The target is a stress-response A/B barrel domain-containing protein from Paracoccaceae. The site is a helical surface of mixed nonpolar and charged residues, and the binder is an 85-residue minibinder. All structures and binding effects below are predictions rather than measurements, and may be mistaken.

Target sequence: MLLKHCVFLNFKSDVSDDEKEAIMEGLASLVDVVDGVLDMSFGSNLDFENKTPEFDYGFVVTFRDRNAHLAYEMHKTHVEMGGRLVDACVGDYEGITVFDLEV

Starting binder sequence: SNEEELERVIEESIVVLLMGRFGISREKAENLLDDGIRDVMKAYGVKFDYDPEKIDEEAIMMDIMLQAQDNSGLMEAIRERVKAQ

A model of the two together, with the target as the first chain:
Amino acid sequence: MLLKHCVFLNFKSDVSDDEKEAIMEGLASLVDVVDGVLDMSFGSNLDFENKTPEFDYGFVVTFRDRNAHLAYEMHKTHVEMGGRLVDACVGDYEGITVFDLEV
Amino acid sequence: SNEEELERVIEESIVVLLMGRFGISREKAENLLDDGIRDVMKAYGVKFDYDPEKIDEEAIMMDIMLQAQDNSGLMEAIRERVKAQ
């Protein structure tokens, strides 16, 4: 049993590709740092079925368990990058959609 | 004192919870703390009864975050206060 933390968002139009990459690579760096953070993938929402025009980007983090998710969330790098992410998103905190899946 | 150190750890844990869950600045999180977010947490049943002689900061922080995460009513109440700032 693993956890998938699935995050969907829409970047503000003035956010550079460099800032998007810095945020995503910053979050992804926790795979090498926090025990139980197993993988992270990120990228543009291609919306092949034309169902989610409100989201242009997303990422998925895989955790071994709930404690790994808590450790990820409290880590100072996550706090910094999460704040930059919220500031970069249309709707700020309210514009970000999260699913946490047991798989 | 150990009691002062425990108080610091509890307050830092609340600030980190607010910043990490809601993506707000440290200043905004500290303002919410000053405005009584700890009392709101207590009203929703969060326990801060830690032994000042056995302070494990990481364990205390994880415990506070777990108690808050498992309380959807609390998380909703906090969310509304974040929006109000």

The site comprises target residues R66, N67, L70, A71, E73, M74, H78, V79, G82, G83, V86, Y93 and E94. In the starting design, binder helix 1 meets target E73, M74, V79 and Y93, helix 4 lies along target R66, L70, E73 and M74, and helix 5 reaches target Y93 and E94.

## Variant 1: M19I and F22M

In binder helix 1, M19 rests on target V79 and F22 on target Y93. With M19I and F22M, the binder is predicted to bind more loosely than the starting design, which is retained. No reliable bound arrangement emerges, so contacts cannot explain the decline. Branching at position 19 or loss of the ring at 22 could be responsible.

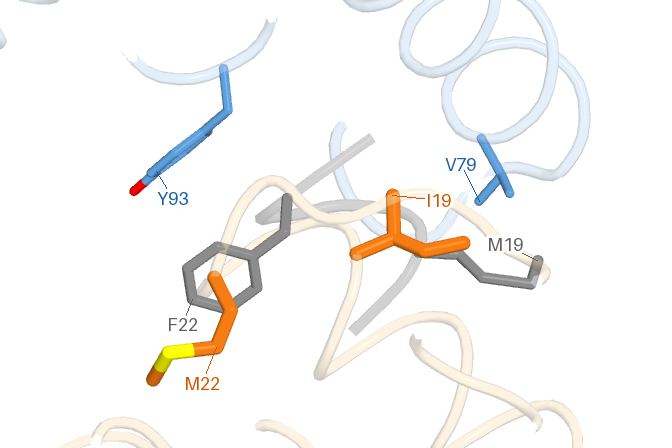
Binder mutations M19I and F22M with target V79 and Y93, showing old side chains in gray, new ones in orange and target residues in blue. Dashes in these pictures mark polar contacts in a single prediction; a bond that most other predictions lack is treated as absent in the text.

## Variant 2: L66K

L66K replaces a leucine in binder helix 4 that contacts target L70. The predicted effect is strongly favorable for binding, and the mutation is carried forward. The lysine keeps the L70 contact and also lies against target R66, despite their like charges. Its long, unbranched chain probably supplies enough packing to outweigh the repulsion.

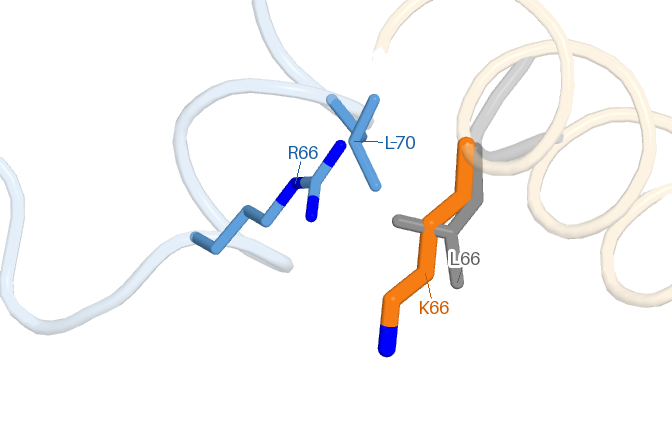
Binder mutation L66K with target R66 and L70.

## Variant 3: F22W and G23Y

F22W enlarges the binder ring that meets target Y93, and G23Y replaces a loop glycine that grazes target G82, G83 and V86. In the model, the pair seems to hurt binding and is dropped. Binder W22 still meets Y93, and Y23 spreads over target H78, G82, V86 and Y93, but binder R79 loses its contact with Y93. The larger rings may crowd this region, or the loop may need the backbone freedom of glycine.

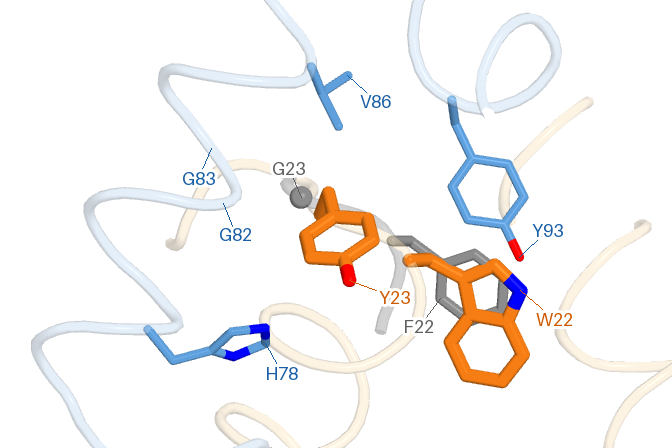
Binder mutations F22W and G23Y with target H78, G82, G83, V86 and Y93.

## Variant 4: G23K and Q69L

G23K puts a charge at the same loop position, while Q69L replaces a helix 4 glutamine that hydrogen-bonds to target E73. The variant is predicted to underperform the best design so far by a wide margin. It cannot be placed on the target with confidence. Leucine cannot form the glutamine's hydrogen bond, and lysine may strain the loop, but the two effects are not separable.

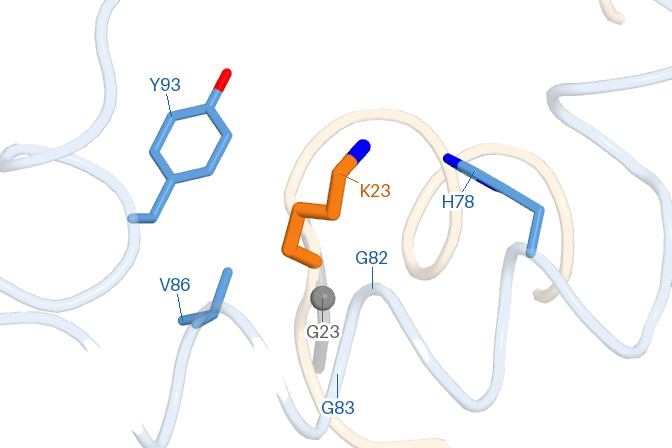
Binder mutation G23K with target H78, G82, G83, V86 and Y93.

## Variant 5: F22I and M62L

Binder F22 sits against target Y93, and M62 in helix 4 lies across target N67, L70 and M74. With F22I and M62L, the binder is expected to bind far more loosely. Its position on the target is too uncertain to assign contacts. Both replacements remain hydrophobic, which suggests that shape matters at one or both positions.

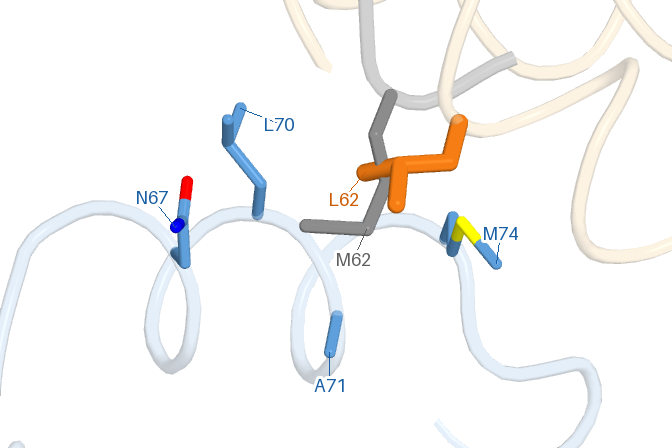
Binder mutation M62L with target N67, L70, A71 and M74.

## Variant 6: R21S and E58I

R21S shortens a helix 1 arginine that forms a salt bridge with target E73, and E58I replaces a helix 4 glutamate resting on target M74. The computed effect is unfavorable for binding, and neither is kept. Binder I58 preserves the M74 contact, whereas S21 hardly reaches target E73 or Y93. Losing the salt bridge with nothing in its place is a plausible cause.

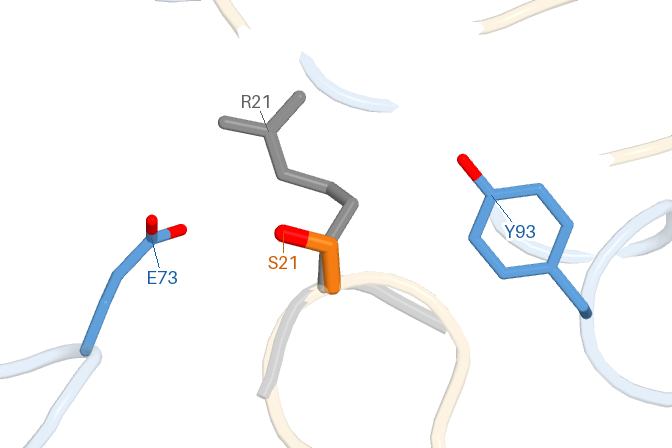
Binder mutation R21S with target E73 and Y93.

## Variant 7: L17F and R21H

L17F alters a helix 1 residue with no consistent target contact, and R21H replaces the arginine paired with target E73. The combination seems to help predicted binding greatly, and both mutations join L66K. Binder H21 hydrogen-bonds to target E73 and Y93 and packs against the tyrosine, while F17 still lacks a stable target contact. A compact polar ring at 21 is the likelier source of the gain, although F17 could contribute through the binder's own fold.

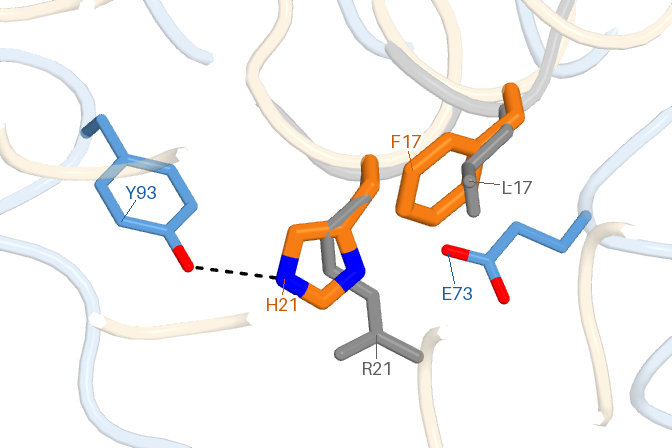
Binder mutations L17F and R21H with target E73 and Y93.

## Variant 8: K66M

K66M removes the charge from the binder side chain lying against target R66 and L70. In predicted binding, the variant roughly matches the best design so far, and lysine stays. Methionine contacts the same two residues without the repulsion. This suggests that reach and flexibility matter more here than charge.

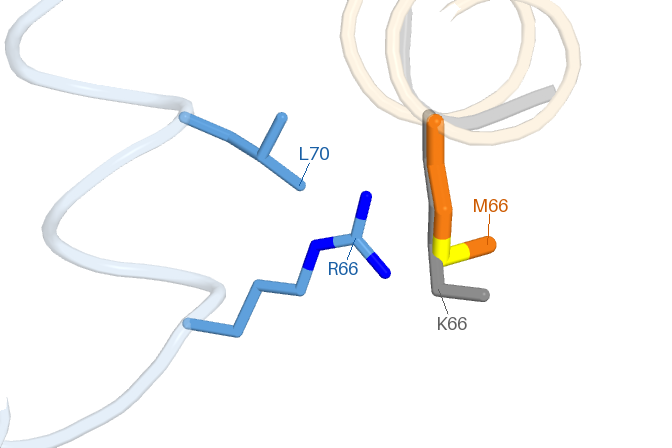
Binder mutation K66M with target R66 and L70.

## Variant 9: G20S and F22I

In binder helix 1, G20 only brushes target E73, H78 and V79, while F22 contacts target Y93. With G20S and F22I, modelled binding is much looser, and the pair is discarded. Binder S20 lies against target E73 and hydrogen-bonds to its backbone and to target H78, but I22 scarcely reaches Y93.

Nearby, binder H21 exchanges its packing and side-chain hydrogen bond with Y93 for a backbone hydrogen bond to that residue and packing against E73. Binder Q69 gains a hydrogen bond to target R66, and binder M65 loses target L70. Loss of the ring at 22 probably unsettles the fit around Y93, consistent with the earlier variant containing F22I.

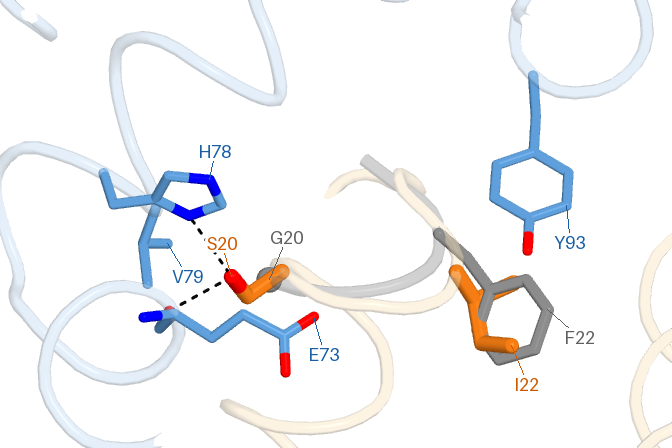
Binder mutations G20S and F22I with target E73, H78, V79 and Y93.

## Variant 10: G23T and R79Y

G23T replaces the loop glycine near target G82, G83 and V86. R79Y replaces a helix 5 arginine that leans on target Y93 and forms a salt bridge with target E94. The predicted effect is strongly unfavorable for binding. Binder T23 contacts G82 and V86, Y79 meets Y93 and E94 with a hydrogen bond to the latter, and binder M62 gains target A71. However, binder H21 loses its hold on Y93. That loss and the missing salt bridge may outweigh the added contacts.

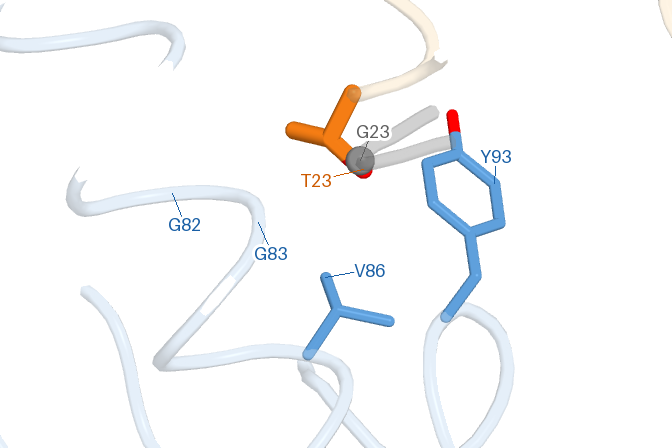
Binder mutation G23T with target G82, G83, V86 and Y93.

## Variant 11: G20S and M65F

G20S, at the glycine bordering target E73, H78 and V79, now accompanies M65F, at a helix 4 methionine spanning target L70, E73 and M74. In the prediction, the pair seems to help binding, and both are carried forward. Binder S20 hydrogen-bonds to the E73 backbone and to H78, and F65 covers E73 and M74.

Elsewhere, binder M62 gains target A71 and binder Q69 bonds to target R66. Binder V16 and E58 no longer pack against M74, and H21 gives up its bond to E73. The serine's hydrogen bonds and the rigid ring may both contribute, but neither mutation is tested alone.

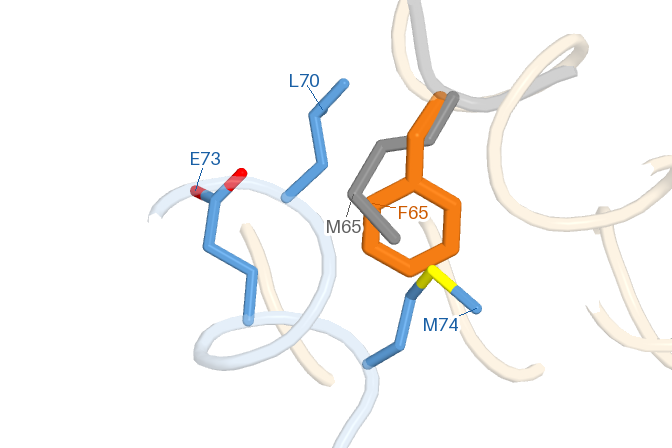
Binder mutation M65F with target L70, E73 and M74.

## Variant 12: H21S and M62F

H21S removes the binder ring that packs and hydrogen-bonds with target Y93, and M62F replaces the methionine on target L70, A71 and M74. The variant is computed to fall far short of the best design so far. Binder S21 makes only glancing contact with Y93, and F62 meets target N67, L70 and M74. Binder K66 stops packing against target R66, and Q69 loses its bond to it. Serine appears too short at 21, and the stiff ring at 62 may displace helix 4.

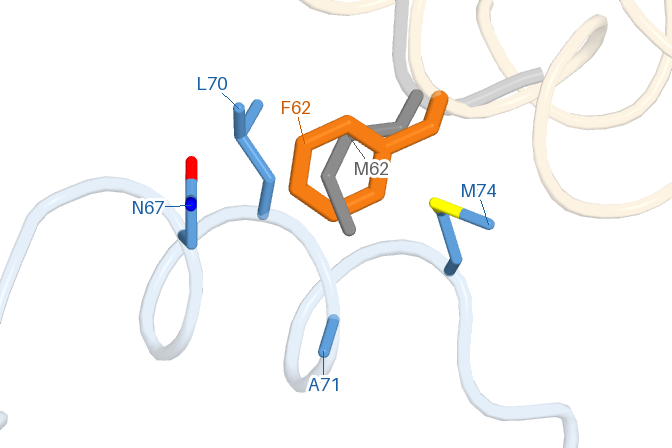
Binder mutation M62F with target N67, L70, A71 and M74.

## Variant 13: F65Y

F65Y adds a hydroxyl to the binder ring lying over target E73 and M74. This variant is predicted to bind much more loosely, so phenylalanine stays. The tyrosine keeps both contacts, adds target L70 and hydrogen-bonds to E73, so the contacts do not explain the result. One possibility is that taking the hydroxyl out of water costs more than its new bond returns.

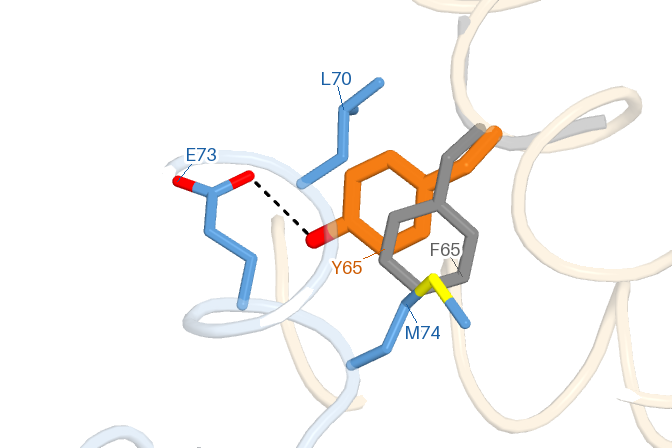
Binder mutation F65Y with target L70, E73 and M74.

## Variant 14: G23N and K66A

G23N changes the loop glycine skirting target G82, G83 and V86, and K66A truncates the lysine on target R66 and L70. The modelled effect on binding is highly unfavorable. Binder N23 contacts V86, but A66 is nearly out of reach of R66 and L70. Binder S20 also loses its bond to target H78, and H21 its bond and packing with target Y93. Lost reach at 66 and a shift at the end of helix 1 could both contribute.

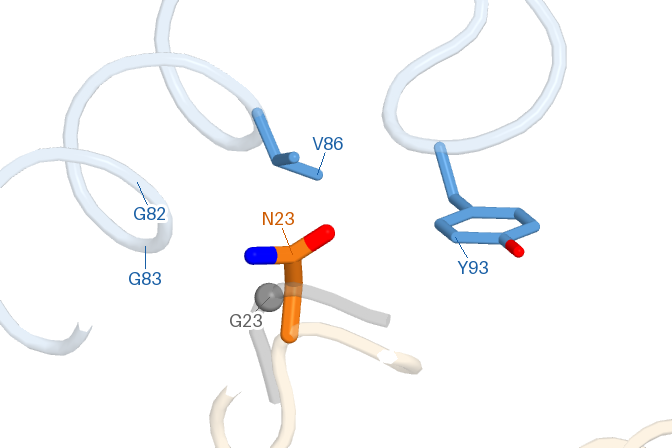
Binder mutation G23N with target G82, G83, V86 and Y93.

## Variant 15: E58F and D70Q

In binder helix 4, E58 now only skims target M74, and D70 forms a salt bridge with target R66. Together, E58F and D70Q seem to matter little for predicted binding and are not adopted. Binder F58 settles against target A71 and M74, while Q70 has no lasting contact and binder K66 parts from R66. A gain at 58 may offset the losses at R66, or both effects may be small.

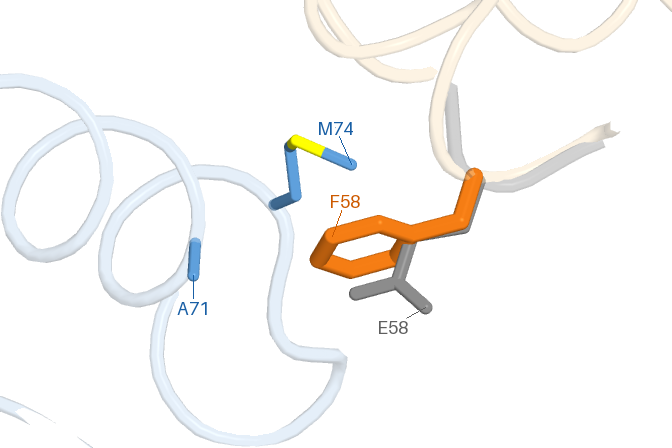
Binder mutation E58F with target A71 and M74.

## Variant 16: M19D and D70E

M19D places an acid where binder methionine meets target V79, and D70E lengthens the aspartate paired with target R66. The variant is expected to underperform the best design so far by a large margin. Binder D19 still touches V79, but E70 loses the salt bridge and K66 again leaves R66. Because the preceding variant tolerates similar losses at R66, a charge against nonpolar valine is the likelier cause, although F58 is absent here to compensate.

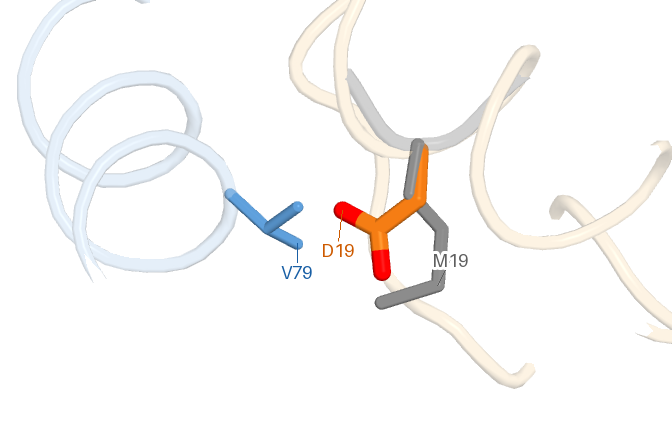
Binder mutation M19D with target V79.

## Variant 17: E4A

E4A replaces a glutamate early in binder helix 1 that has no regular contact with the target. The variant is predicted to bind about as tightly as the best design so far and is not adopted. Alanine makes no consistent contact either, as expected for a position away from the interface.

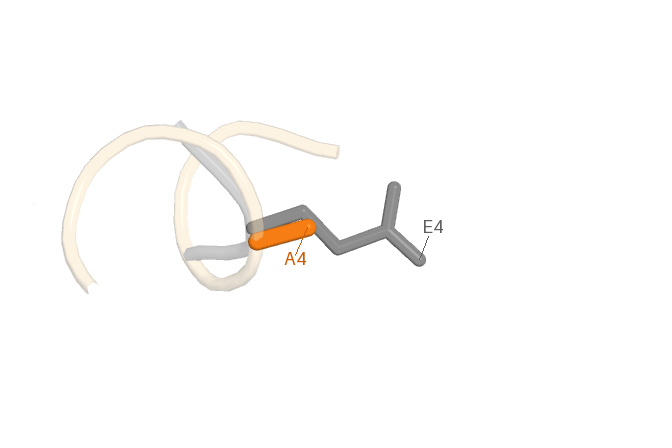
Binder mutation E4A, with no target residue near enough to be drawn.

## Overall design and target preferences

The best design overall is variant 11, which carries L17F, G20S, R21H, M65F and L66K. It is predicted to bind far better than the starting design, and its interface is modelled with confidence.

Final binder sequence: SNEEELERVIEESIVVFLMSHFGISREKAENLLDDGIRDVMKAYGVKFDYDPEKIDEEAIMMDIFKQAQDNSGLMEAIRERVKAQ

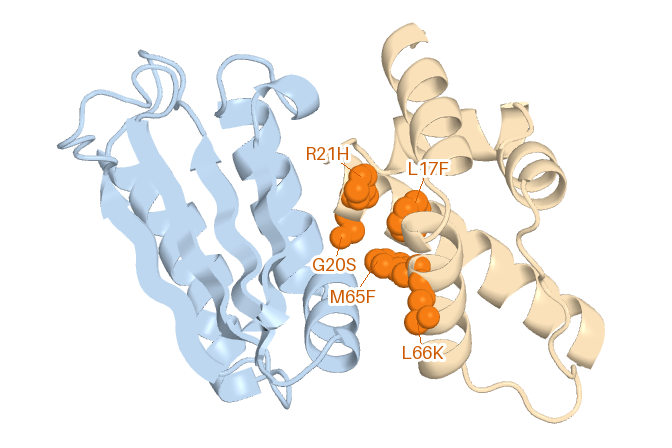
The whole final complex, with the target in pale blue, the binder in pale orange and side chains that differ from the start as orange spheres.

In binder helix 4, the predictions favor a nonpolar face over target L70, A71 and M74, made of methionines at 61 and 62 and phenylalanine at 65. Position 66 suits a long, unbranched side chain, lysine or methionine, that reaches target R66 and L70. Alongside, binder Q69 hydrogen-bonds to target R66 and E73, and D70 adds a salt bridge to R66 that may be replaceable.

In helix 1, they favor methionine at 19 against target V79, a small hydrogen-bonding serine at 20 for the target E73 backbone and H78, and histidine and phenylalanine rings at 21 and 22 against target Y93. From helix 5, binder R79 also contacts Y93 and pairs with target E94.

The clearest substitution to avoid is tyrosine at binder position 65. On the evidence of paired mutations only, the predictions also disfavor aspartate or isoleucine at 19, serine at 21, and the tested replacements of F22, M62, Q69, R79 and the loop glycine G23. Several of these variants add contacts yet fare worse, so new contacts appear most useful when they preserve the fit around target Y93.